Nanobody replacements at the surface of a RuvC-like resolvase

The nanobody covers a surface of the Microbacterium RuvC-like resolvase where a largely nonpolar loop, near the start of the chain, lies beside a helix bearing lysine and arginine.

Target sequence: MTILLSLDPGGTTGYSVWHYGVVTPLNLIEHGQIPGGLDGFVSWARGFQTRQHIDEIVAEDFVDDGRTVSPDVTPLLIKGAVIDRWSDSDVQITWQLNTYKAHADDILLKRVGFWFVGQEHARDSARHAIAYLKVRDHRPTMKRIWPPKPRTRTAAA

Starting nanobody (VHH): QVQLQESGGGLVQAGGSLRLSCTASGRLSDDYAMGWFRQAPGKDREFVAAIAASSDETDNAGSVKGRFTISRDNAKNTVYLQMNSLKPEDTAVYYCAAYDLEVPGPYTWSYYWGQGTQVTVSS

All structures and binding outcomes here are computed estimates, and none has been measured. Numbering runs sequentially along each chain and follows no antibody scheme. Each round makes replacements in the parent, the best nanobody so far.

1. Problem: What does Pro106→Leu in CDR3 do? Solution: It is predicted to impair binding, so the parent stays. Pro106 only grazes target Arg111, and the variant cannot be placed reliably. So faint a contact explains little, though proline's rigid ring may help shape the loop.

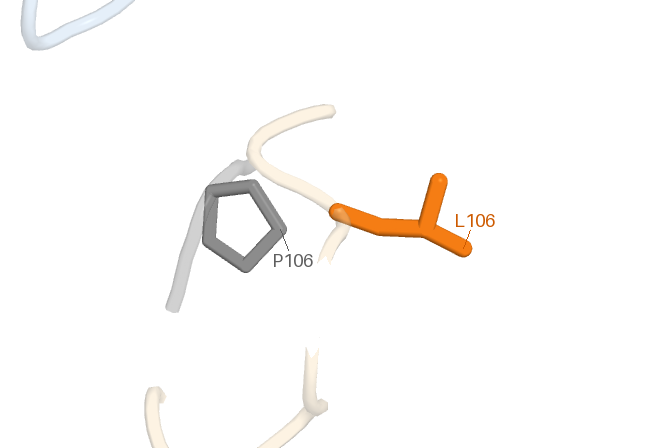
Pro106→Leu laid onto the parent's pose, old side chain gray and new orange, with no target residue (blue in other close-ups) near enough to draw. Only one of the repeated predictions is pictured each time, with dashes for its possible hydrogen bonds; only those that persist from model to model count as bonds in the text.

2. Problem: How does Ile51→Leu/Asp59→Glu in CDR2 fare? Solution: The variant is expected to be a much weaker binder and is dropped. Ile51 brushes target Val23, while Asp59 nestles against the target loop, hydrogen-bonding to the backbone of Val22, Val23 and Thr24 and to the Thr24 side chain. No dependable pose emerges afterwards. Glutamate may be too long for that niche, although neither replacement is tested alone.

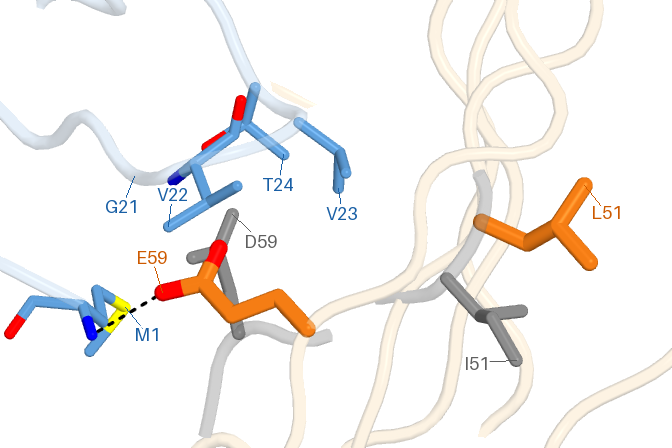
Ile51→Leu/Asp59→Glu beside target Met1 and Gly21 through Thr24.

3. Problem: What follows from Val103→Ser/Ser110→Arg in CDR3? Solution: Binding is predicted to be impaired, and the parent stands. Val103 lightly touches target Arg144, Ser110 has no lasting partner, and the variant's placement is uncertain. An added arginine may be unwelcome near this basic surface, but the old contacts do not settle the cause.

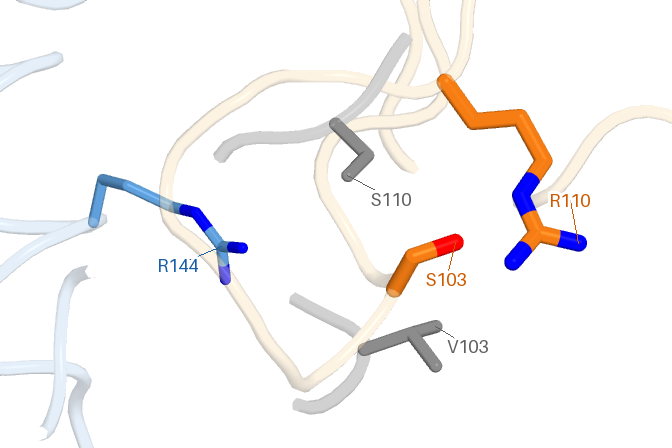
Val103→Ser/Ser110→Arg with target Arg144.

4. Problem: What happens with Asp59→Leu/Thr108→Ala, spanning CDR2 and CDR3? Solution: A far weaker binder is expected, so neither is kept. In the parent, Asp59 grips the target loop and the Thr108 backbone hydrogen-bonds to target Arg144. The variant has no trustworthy pose. Leucine cannot supply aspartate's side-chain hydrogen bonds, a likely cost, though losing threonine may also matter.

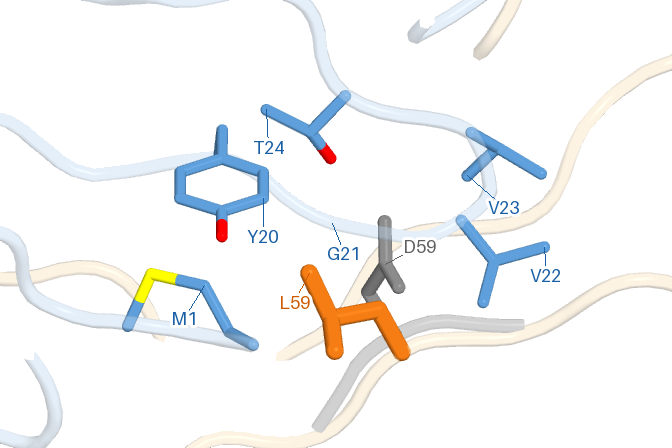
Asp59→Leu laid onto the parent's pose, with target Met1 and Tyr20 through Thr24.

5. Problem: What is the effect of Tyr107→Gly in CDR3? Solution: Predicted binding is essentially unchanged, and the parent remains. Tyr107 only skims target Arg144, whereas glycine makes a backbone-to-backbone hydrogen bond with target Val112. A similar bond between nanobody Asn60 and target Met1 disappears, so gain and loss may cancel.

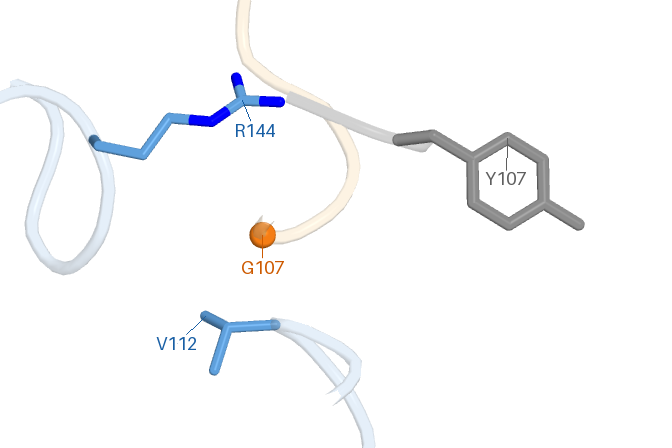
Tyr107→Gly with target Val112 and Arg144, the parent laid onto the new pose.

6. Problem: How does the design respond to Tyr99→Arg in CDR3? Solution: The replacement is predicted to impair binding severely and is discarded. Tyr99 rests against target Pro25 and hydrogen-bonds to the backbone of target Val23. With arginine, the complex cannot be modelled confidently. A positive side chain plausibly suits neither this nonpolar patch nor nearby target Arg144.

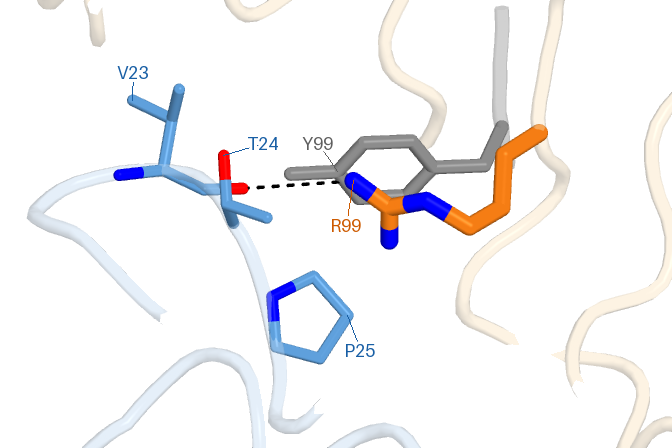
Tyr99→Arg beside target Val23, Thr24 and Pro25.

7. Problem: What comes of Glu57→Leu/Glu102→Leu, in CDR2 and CDR3? Solution: The variant is expected to bind about as well as the parent, which is retained. Leu57 leans on target Val22 as glutamate does, and Leu102 meets target Pro148 where Glu102 has no stable partner. Nanobody Tyr107 also reaches target Leu28, and nanobody Tyr111 hydrogen-bonds to target Asn27. These added contacts bring no evident benefit.

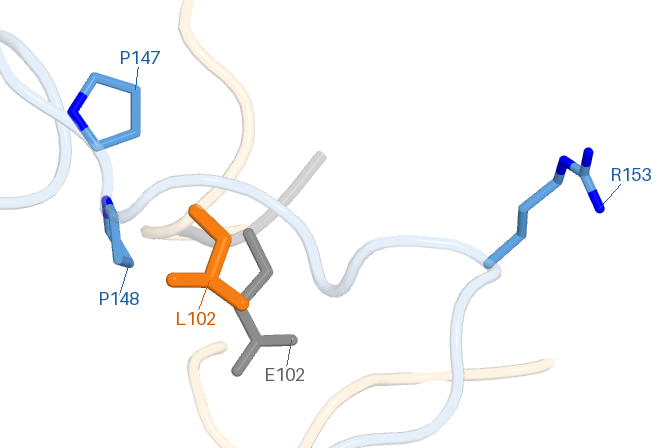
Glu102→Leu with target Pro147, Pro148 and Arg153.

8. Problem: Where does Leu101→Val/Tyr111→Phe in CDR3 lead? Solution: Predicted binding stays about level, and the pair is not adopted. Nanobody position 101 trades contact with target Pro25 for target Lys143, while neither aromatic ring at 111 engages the target consistently. The backbone bond from nanobody Asn60 to target Met1 is lost. The conservative chemistry may explain the tolerance.

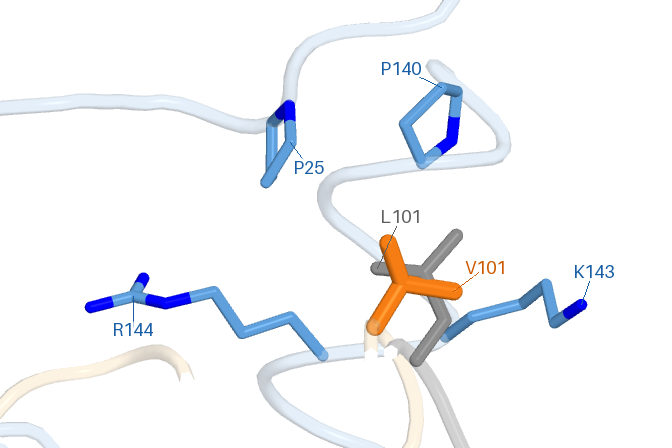
Leu101→Val among target Pro25, Pro140, Lys143 and Arg144.

9. Problem: What does Tyr107→Gly/Tyr111→Asp in CDR3 do? Solution: It is predicted to improve binding, and the variant becomes the parent. Gly107 again exchanges a faint touch on target Arg144 for a backbone bond with target Val112. Asp111, replacing an unengaged tyrosine, forms a salt bridge with target Arg144. Nanobody Pro104 also meets target Pro147, and the nanobody Trp109 backbone bonds to target Asn27. Since glycine alone is neutral in round 5, aspartate appears to make the difference, at least alongside Gly107, probably through charge pairing.

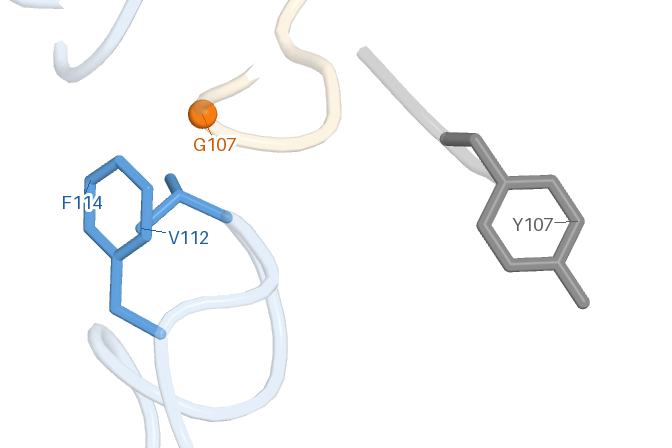
Tyr107→Gly with target Val112 and Phe114, the earlier design laid onto the new pose.

10. Problem: How does Tyr99→Leu/Ser110→Trp in CDR3 fare? Solution: A stronger binder is expected, and both replacements are carried forward. Leu99 keeps tyrosine's contacts with target Pro25 and Arg144, suggesting that an aliphatic side chain suffices. Trp110 brushes target Thr24 and Asn27 where serine has no regular contact, while nanobody Trp109 loses its hold on those residues. The contacts do not clearly explain the gain, and neither replacement can be credited alone.

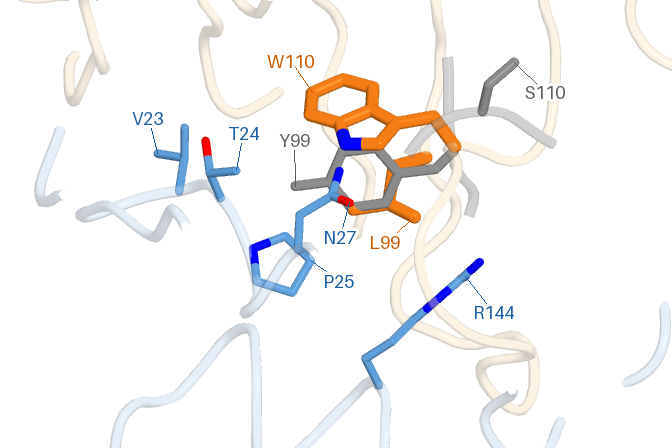
Tyr99→Leu/Ser110→Trp with target Val23, Thr24, Pro25, Asn27 and Arg144.

11. Problem: What happens with Trp110→Ser/Asp111→Tyr in CDR3? Solution: This return to the starting residues is predicted to impair binding, so the parent stays. The light contacts with target Thr24 and Asn27 vanish, as does the salt bridge to target Arg144, although nanobody Asp31 gains contact with target Lys143. A cost from losing the charge pair would fit round 9, but the tryptophan may contribute too.

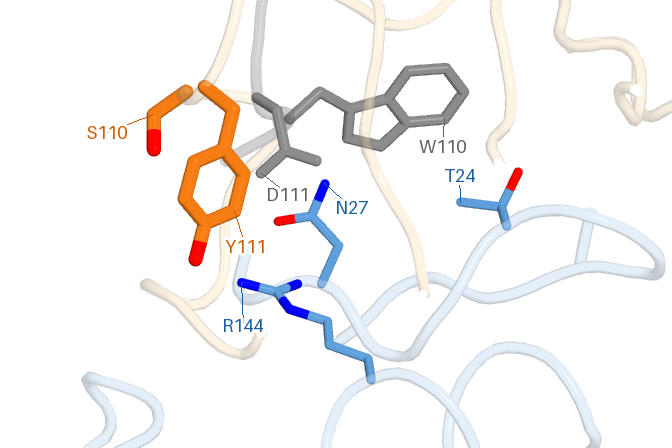
Trp110→Ser/Asp111→Tyr beside target Thr24, Asn27 and Arg144.

12. Problem: What is the effect of Thr108→Ser in CDR3? Solution: The variant is expected to be a much weaker binder and is set aside. Thr108 lies against target Leu28, whereas serine meets target Phe114, and the hydrogen bond from the nanobody Asp100 backbone to target Arg144 is lost. Threonine's extra methyl group may both fill nonpolar space and hold the loop in position.

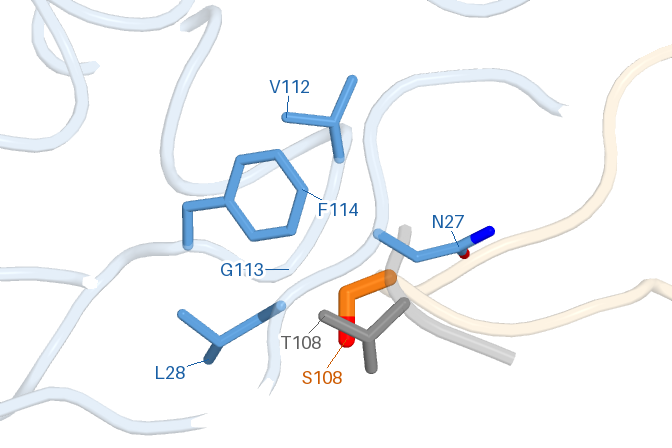
Thr108→Ser with target Asn27, Leu28 and Val112 through Phe114.

13. Problem: What comes of Trp109→Ala in CDR3? Solution: Binding is predicted to improve, making this the new parent. Trp109 by now has only glancing contact with target Asn27 and Arg144, while Ala109 hydrogen-bonds through its backbone to that arginine. Removing an underused bulky ring may let the main chain settle closer.

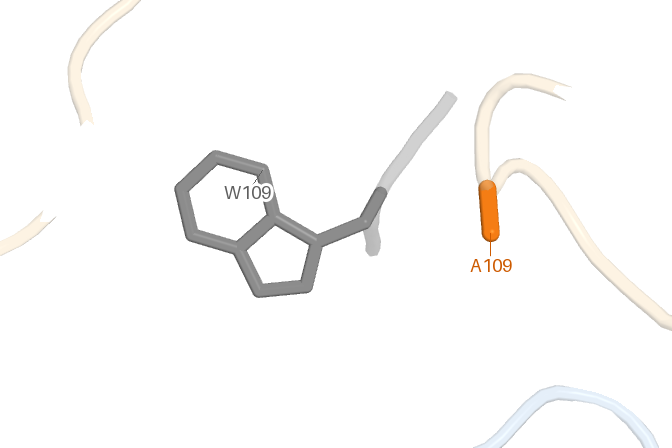
Trp109→Ala, with no target residue near enough to draw.

14. Problem: How does the design respond to Ala50→Lys in CDR2? Solution: It is expected to be a far weaker binder, so alanine stays. Ala50 just reaches target Val23 and Thr24, and the lysine variant finds no convincing placement. A long, charged side chain probably crowds the target loop that nanobody Asp59 holds.

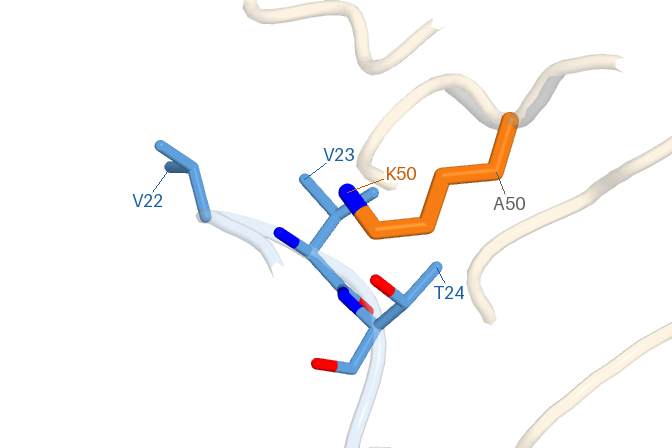
Ala50→Lys laid onto the parent's pose, with target Val22, Val23 and Thr24.

15. Problem: What follows from Pro104→Ser/Gly105→Tyr in CDR3? Solution: The pair is predicted to impair binding greatly and is not kept. Pro104 sits against target Pro147 and Gly105 grazes target Arg144, but the variant's pose is too uncertain to interpret. Proline restricts the backbone and glycine permits unusual angles, so replacing both may disrupt a turn, though their effects are not separated.

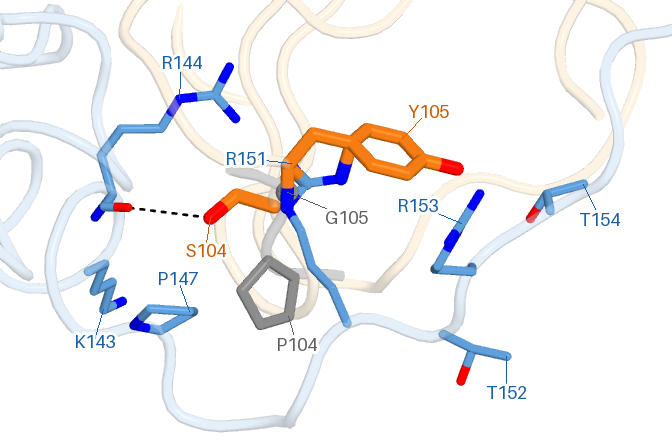
Pro104→Ser/Gly105→Tyr with target Lys143, Arg144, Pro147 and Arg151 through Thr154.

The best design is the parent from round 13, carrying Tyr99→Leu/Tyr107→Gly/Trp109→Ala/Ser110→Trp/Tyr111→Asp. It is expected to be a much stronger binder than the starting nanobody, and its interface is modelled with confidence.

Final sequence: QVQLQESGGGLVQAGGSLRLSCTASGRLSDDYAMGWFRQAPGKDREFVAAIAASSDETDNAGSVKGRFTISRDNAKNTVYLQMNSLKPEDTAVYYCAALDLEVPGPGTAWDYWGQGTQVTVSS

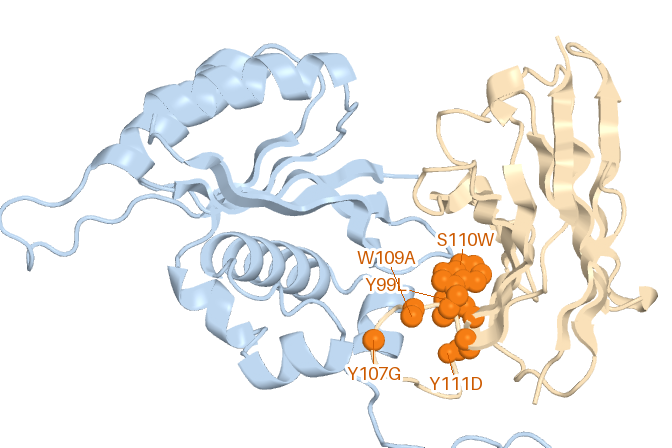
The whole final complex, target pale blue and nanobody pale orange, with side chains that differ from the start as orange spheres.

At the target's Gly21 to Pro25 loop, the predictions favor a short hydrogen-bond acceptor, nanobody Asp59, amid nonpolar contacts from nanobody Phe47, Ala52 and Leu99, with a small residue at 50. Toward the basic patch they favor acidic partners: in the final model, nanobody Asp31 pairs with target Arg139 and Lys143, Glu102 with target Lys143 and Arg151, and Asp111 with target Arg144. Asp111 has the best support, since Glu102 is replaced without evident cost in round 7.

Within CDR3, the predictions favor alanine at 109, whose backbone joins those of Asp100 and Gly107 in bonding to target Arg144. They also favor threonine at 108, which ends up against target Pro25, Leu26 and Ile145. They argue against long positive side chains at nanobody positions 50 and 99, against trimming Thr108 to serine, and against leucine in place of Pro106. On the evidence of paired replacements, Asp59 and the Pro104 and Gly105 segment are also best left intact.